The target is DNA polymerase subunit beta from Candidatus Desantisbacteria, or possibly one domain of it: MKDISIIKNENILEIVLEVAKKLENIFKNRLKNVILYGSYARGNYNKESDIDVMALVDISNEELSKYYGIVVDAIFDLEIEHGIIISVIKKNYQDYNKYLNILPFYKNVYNEGINIYGRN

The starting binder is a nanobody (VHH): EVQLQASGGGLVQAGGSLRLSCAASRSLDNLLLMGWYRQAPGKQRELVASITLFGQLIYPDSVKGRFAISRDNAENTVYLQMNSLKPEDTAVYYCNTRLFRRGRFWGQGTQVTVSS

Computed backbone of the complex, before any changes:
């Protein structure tokens, strides 16, 4: 994954750091990574593009489904403040690593993604 | 509100080193970003180094390998170690912080002058 220094737009850098802080407050030490992917990671975004974020968490995917509302609520204030849609997908850390070289979506996130939080 | 006090500038010969300090009035654990910028006469202010609340380090290519940013949370201070200084590093150096859900705060500048 690419290093955070690749993000040249300071406003985008600040938004993704704020997202990562909100996720850290929710998941604590179970949060393993926050990855920026999609158009903002590729650098080909426009004003209608969503900020796409993947949170890798040491929680089963079944249990993660219970966090949907909490995450949406925590992110909503940032969306209103910055006037941008922020899409957060939560995935189990072990499943991501297990299927990284098998599932095209995970492979794309790994190759183009920018690591915002956690070990690269 | 955050107050920033920058210090450590001075005159140094090319190839030399300086260490800048930026003391913050509040805990660095609550800061989103903290960094160093510089502005030479007639030029725009440019990023030199920054550190995120998660400890990630950001350097532009012009200083990578020569400059190192670090922080001391116990003293609420961020440092910029500048090595292998060149005349083109001559500028006023400013520290800056970005607070979560607030604006940016700038310290007063400290002059760095590198003689050939």
């Amino acid at each position: 994954m690419k290093d955070i220094s690749i993000i040249k737009n300071e406003n985008i850098l600040e938004i993704v750091l704020e997202v990562a802080k909100k996720l850290e407050n929710i998941f604590k030490n179970r949060l393993k990574n926050v990855i920026l992917y999609g158009s903002y990671a590729r650098g080909n975004y426009n004003k209608e593009s969503d900020i796409d974020v993947m949170a890798l968490v040491d929680i089963s995917n079944e249990e993660l489904s219970k966090y949907y509302g909490i995450v949406v609520d925590a992110i909503f204030d940032l969306e209103i403040e910055h006037g941008i849609i922020i899409s957060v997908i939560k995935k189990n850390y072990q499943d991501y690593n297990k299927y990284l070289n098998i599932l095209p979506f995970y492979k794309n996130v790994y190759n183009e993604g920018i690591n915002i939080y956690g070990r690269n | 509100e955050v107050q920033l006090q920058a210090s450590g500038g001075g005159l140094v010969q090319a190839g030399g080193s300086l260490r800048l300090s930026c003391a913050a009035s509040r805990s660095l654990d609550n800061l989103l970003l903290m960094g160093w910028y510089r502005q030479a006469p007639g030029k725009q202010r440019e990023l030199v180094a920054s550190i995120t609340l998660f400890g990630q380090l950001i350097y532009p290519d012009s200083v990578k390998g020569r400059f190192a940013i670090s922080r001391d949370n116990a003293e609420n201070t961020v440092y910029l170690q500048m090595n292998s200084l060149k005349p083109e590093d001559t500028a006023v150096y400013y520290c800056n912080t970005r607070l979560f859900r607030r604006g940016r705060f700038w310290g007063q500048g400290t002059q760095v002058t590198v003689s050939s």

The site centres on a target helix that presents nonpolar Leu13, Leu17 and Ala20 among charged Glu10, Glu14, Glu18 and Lys21. The binder's CDR1 and CDR2 loops gather around target Leu17, and CDR2 also reaches target Ile4, Ser5 and a strand bearing Ile116 and Tyr117. CDR3 faces the target's glutamates, including Glu81 on another helix. Numbering is sequential along each chain and follows no antibody scheme.

All structures are computed, and every binding outcome is a prediction from a modelled interface, not a measurement. Each variant is built from and compared with the parent sequence, the best design up to that point.

## Variant 1

With L53Y/L57A/F100W, predicted binding is greatly reduced. In the parent, binder Leu53 rests against target Leu17 and Lys21, binder Phe100 lies against target Glu18, and binder Leu57 has no lasting contact. The variant cannot be placed reliably on the target. The larger rings may not fit, but no single edit can be blamed.

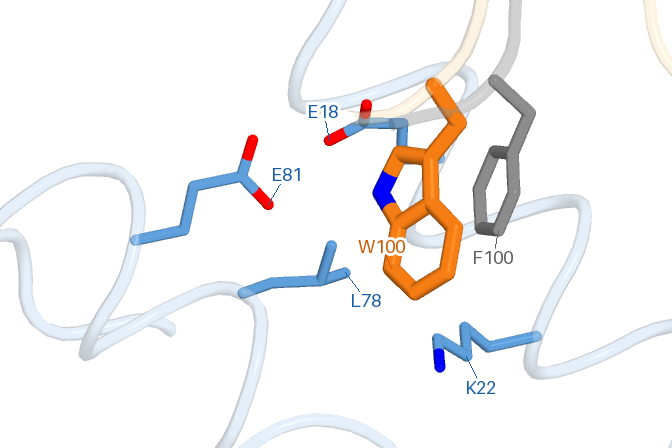
F100W near target Glu18, Lys22 and Glu81, with the old side chain in gray, the new one in orange and target residues in blue. Throughout, dashed lines are the polar contacts of just the one model drawn; some don't hold up in repeat predictions, and the text doesn't count them.

## Variant 2

F54L/L57G/R98Y is expected to be a far weaker binder, and its position on the target is uncertain. The edits remove the binder's Phe54 ring from target Leu17, Ala20 and Tyr117, along with the Arg98 charge that pairs with target Glu14. Either loss could matter, and glycine may also loosen CDR2.

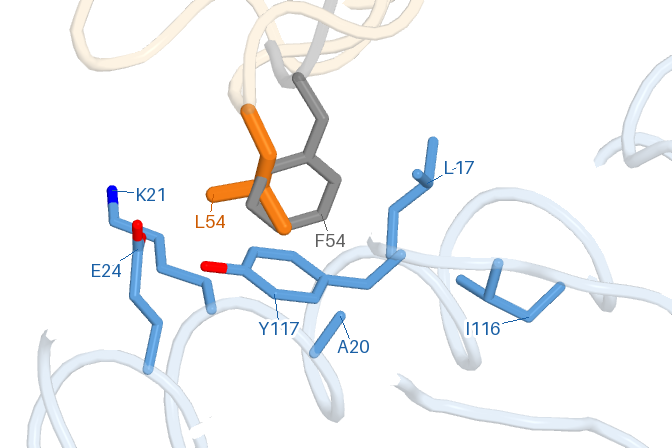
F54L beside target Leu17, Ala20 and Tyr117.

## Variant 3

L32K/F100S/R101Y is far inferior by the score. Before the edits, binder Leu32 touches target Glu14, Leu17 and Glu18, binder Phe100 touches target Glu18, and binder Arg101 forms a salt bridge with target Glu81. No dependable arrangement emerges afterwards. Replacing two nonpolar side chains with polar ones is a plausible cause, though the three effects cannot be separated.

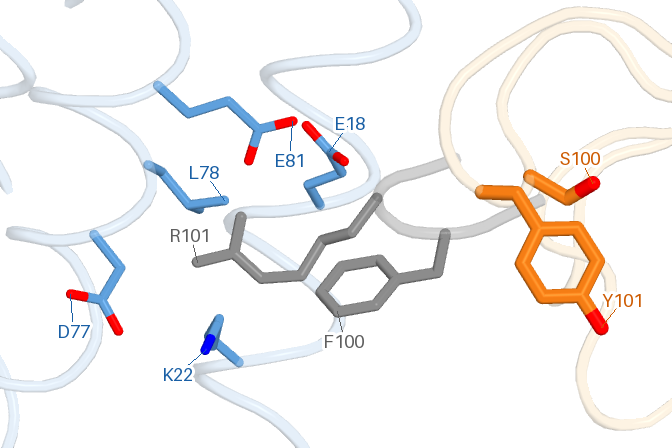
R101Y and F100S near target Glu18, Lys22 and Glu81, with the variant laid onto the parent's pose.

## Variant 4

R98K is predicted to strengthen binding. Like the arginine it replaces in CDR3, binder Lys98 lies against target Glu14 and forms a salt bridge with it. Lysine's smaller charged group may be easier to accommodate, but the matching contacts do not explain the gain. R98K joins the parent sequence.

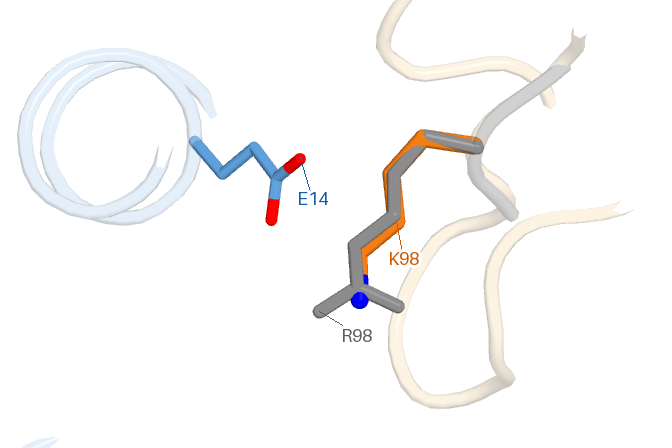
R98K beside target Glu14.

## Variant 5

F100N reduces predicted binding. The binder's Phe100 ring lies against target Glu18 and Lys22, whereas asparagine only grazes Glu18. These charged residues have nonpolar stems that a ring can cover, and a short amide probably covers them poorly. Added contacts elsewhere, including a salt bridge from binder Arg104 to target Glu10, do not compensate.

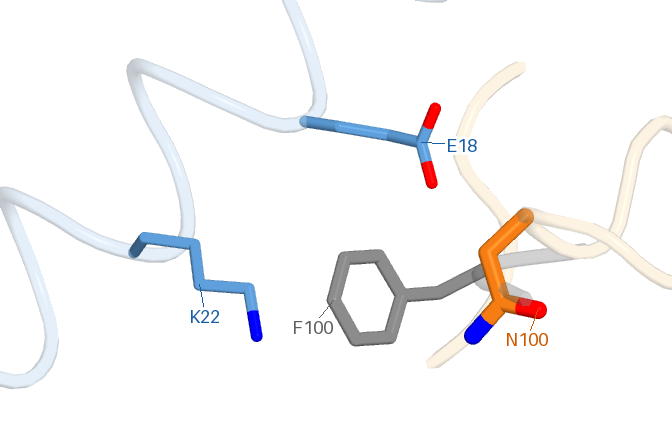
F100N next to target Glu18 and Lys22.

## Variant 6

After L28I, predicted binding is essentially unchanged. Neither leucine nor its isomer makes a persistent target contact from this CDR1 position, which is consistent with a neutral exchange. The edit is not carried forward.

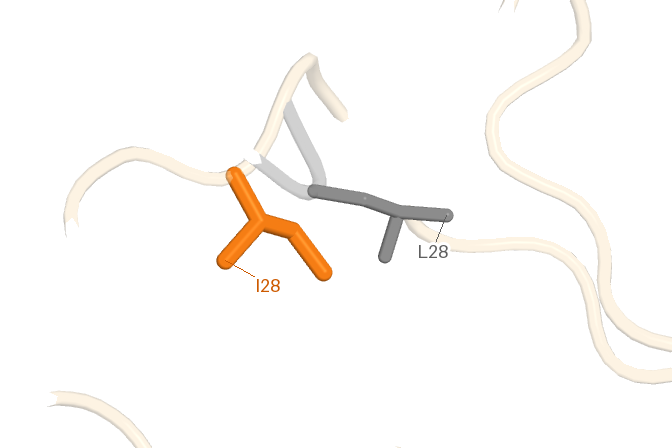
L28I, with no target residue close enough to be drawn.

## Variant 7

R104Y is predicted to weaken binding. Binder Arg104 in CDR3 forms a salt bridge with target Glu14, while tyrosine only brushes target Glu10 and Glu14. The bulky ring seems to find little to pack against, and this variant alone cannot say whether the lost charge or the added ring is responsible.

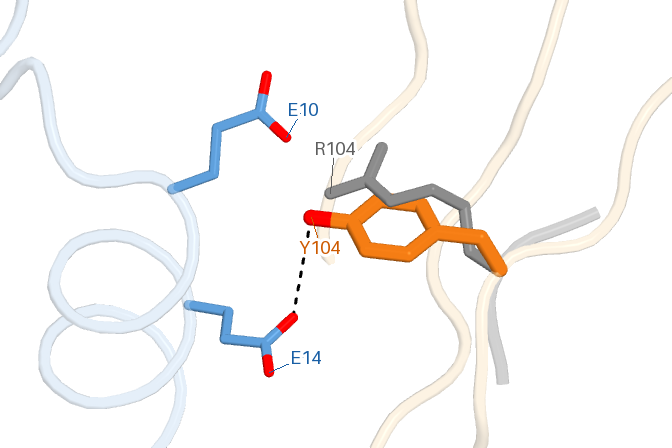
R104Y near target Glu10 and Glu14.

## Variant 8

With F100T/R101G/G103R, predicted binding is improved. Binder Thr100 trades the ring's packing on target Glu18 and Lys22 for a hydrogen bond to target Lys21, and binder Asn30 gains a hydrogen bond to the same lysine. Binder Gly101 gives up the salt bridge to target Glu81 but also removes a positive charge from beside target Lys22. Binder Arg103, like the glycine before it, has no regular contact.

The new hydrogen bonds and the relief of repulsion may both contribute, but no edit is isolated. All three join R98K in the parent sequence.

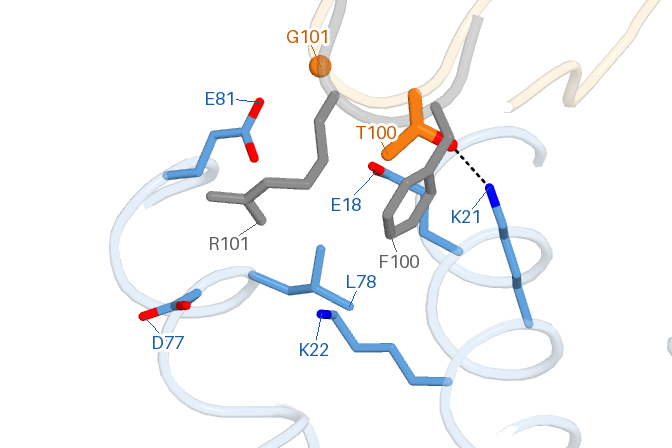
F100T and R101G near target Glu18, Lys21, Lys22 and Glu81.

## Variant 9

L32W/Q56M/Y59F is expected to be a much weaker binder. Binder Gln56 hydrogen-bonds to the target backbone at Asn115 and Ile116, whereas methionine offers only packing against target Ile4 and Ile116. Binder Trp32 extends to target Lys21, which loses its bond to binder Asn30, and binder Phe59 gains a backbone hydrogen bond to target Ser5. The lost polar contacts may outweigh the additions, although the edits are tested only together.

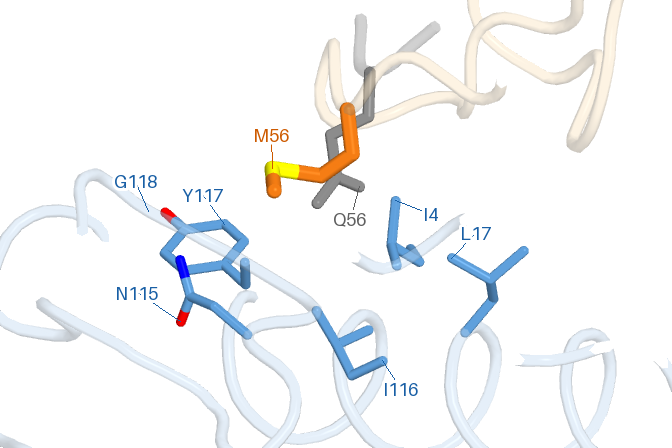
Q56M beside target Ile4, Asn115 and Ile116.

## Variant 10

Predicted binding is sharply reduced by L53V/I58V/G101Y. Both valines shorten CDR2 side chains: binder Val53 loses target Leu17 and scarcely reaches Lys21, while binder Val58 keeps target Ser5 but loses Ile4. Binder Tyr101 only skims the target's glutamates, and binder Asn30 and Thr100 both lose their hydrogen bonds to target Lys21. Thinner nonpolar packing is one likely contributor.

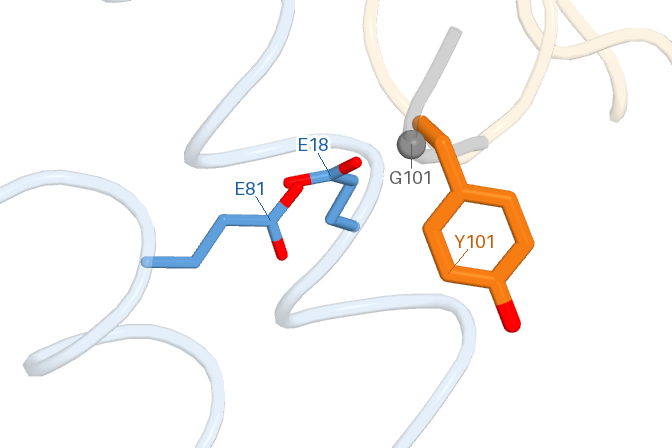
G101Y near target Glu18 and Glu81.

## Variant 11

N30G is inferior to the parent by the score. Binder Asn30 in CDR1 hydrogen-bonds to target Lys21, and glycine leaves only a marginal contact. The missing bond is the simplest explanation, though a more flexible loop could add to the cost.

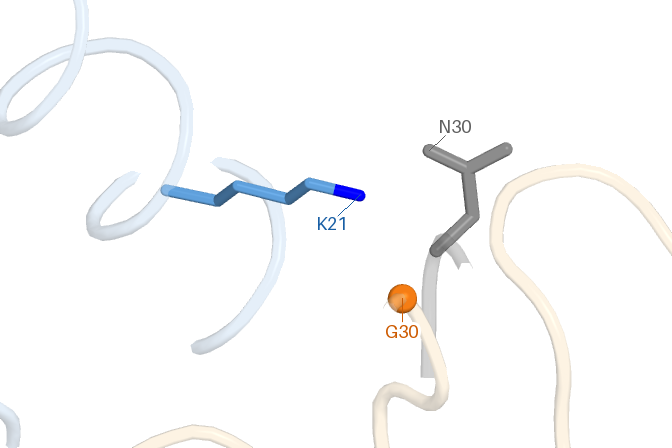
N30G beside target Lys21.

## Variant 12

T100N is predicted to weaken binding greatly. Binder Asn100 makes only glancing contact with target Glu18 and Lys21, and the lysine loses its hydrogen bonds to binder positions 30 and 100. Salt bridges gained with target Glu10 and Glu14 do not make up the difference. Asparagine can also accept hydrogen bonds, so threonine's advantage probably lies in its branched shape and the placement of its hydroxyl.

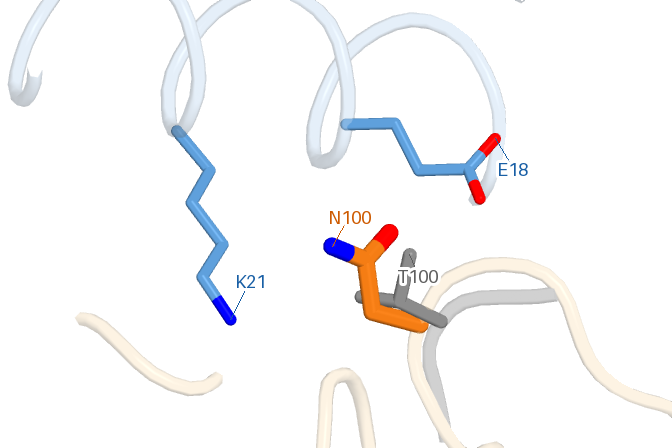
T100N next to target Glu18 and Lys21.

## Variant 13

T100D yields a binder expected to be weaker. Aspartate could in principle pair with target Lys21, but it only grazes target Glu18, and the hydrogen bonds from binder positions 30 and 100 again disappear. Repulsion by Glu18 cannot be the whole explanation, since neutral asparagine costs even more. Both results suggest a poorer local fit than threonine's.

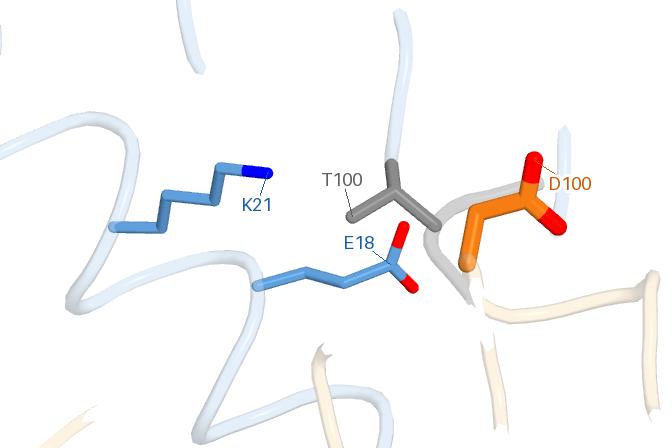
T100D near target Glu18 and Lys21.

## Variant 14

Q56V greatly reduces predicted binding. Binder Val56 still touches target Ile4 but has no amide to hydrogen-bond with the target backbone at Asn115 and Ile116. This single edit points to those bonds as an important anchor, and suggests that their loss also hurts variant 9.

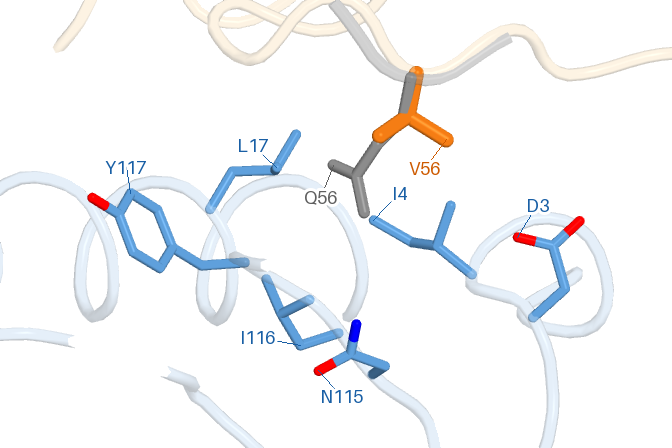
Q56V beside target Ile4, Asn115 and Ile116.

## Variant 15

F54Q is far inferior by the score. Binder Phe54 covers the patch formed by target Leu17, Ala20 and Tyr117, and with glutamine there the complex cannot be modelled reliably. A flexible, polar side chain is probably a poor substitute for a broad nonpolar ring. Variant 2, which also lacks this ring, fits that reading.

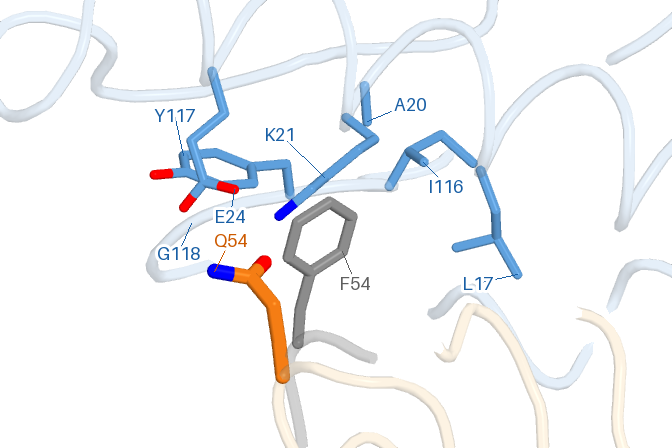
F54Q near target Leu17, Ala20 and Tyr117.

## Variant 16

R104E improves predicted binding and is carried forward. The salt bridge to target Glu14 disappears, and binder Glu104 has no lasting target contact. Elsewhere, binder Leu32 gains packing against target Glu14, while binder Tyr37 loses packing against target Glu10. Target Lys21 exchanges its hydrogen bonds to binder Asn30 and Thr100 for one to the backbone of binder Asp29 and for packing against Thr100.

The benefit may be indirect, through a shift in the loops, but the contacts do not settle this. Lost positive charge alone is now an unlikely explanation for variant 7.

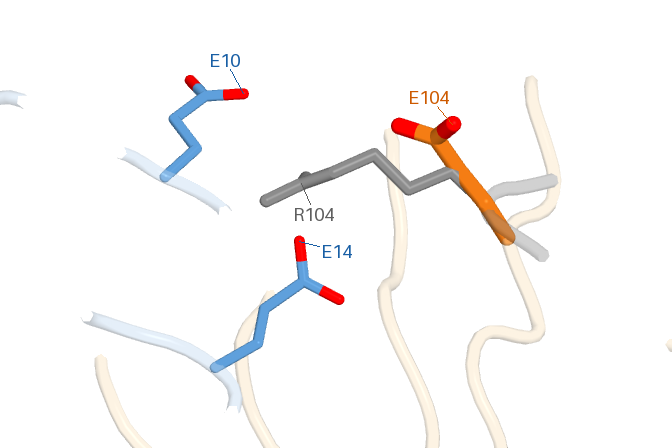
R104E near target Glu10 and Glu14.

## The resulting design

Variant 16 is the best overall. It carries R98K/F100T/R101G/G103R/R104E, all in CDR3, and is expected to be a far stronger binder than the starting nanobody, with a confidently modelled interface.

Its sequence is: EVQLQASGGGLVQAGGSLRLSCAASRSLDNLLLMGWYRQAPGKQRELVASITLFGQLIYPDSVKGRFAISRDNAENTVYLQMNSLKPEDTAVYYCNTKLTGRREFWGQGTQVTVSS

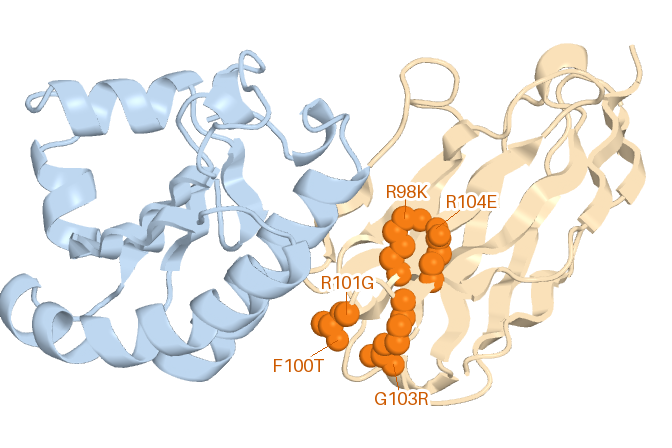
The whole final complex, with the target in pale blue, the binder in pale orange and side chains that differ from the start as orange spheres.

## What the predictions favor

The predictions favor a largely nonpolar cluster around target Leu17, formed by binder Leu32, Leu33, Thr52, Leu53 and Phe54, with binder Ile58 covering target Ile4 and Ser5. Single edits strongly support two CDR2 features: the Phe54 ring, which spans the target's helix and strand, and the Gln56 amide, which bonds to the backbone of that strand. Evidence for binder Leu32, Leu53 and Ile58 comes only from combined edits.

Along the charged edge, the favored binder residues are lysine at 98 against target Glu14, threonine at 100 against target Glu18 and Lys21, and asparagine over glycine at 30. Glutamate is preferred at binder position 104 despite the acidic surface nearby, so simple charge matching is an unreliable guide. Binder Gly101 and Arg103 are supported only as a set with Thr100. Framework Tyr37 hydrogen-bonds to target Glu10, and binder Arg102 to target His82 and the Glu81 backbone, but neither is tested by an edit.

The predictions argue against removing the ring at binder position 54, replacing the amide at 56 with a nonpolar side chain, placing asparagine or aspartate at 100, or putting tyrosine at 104.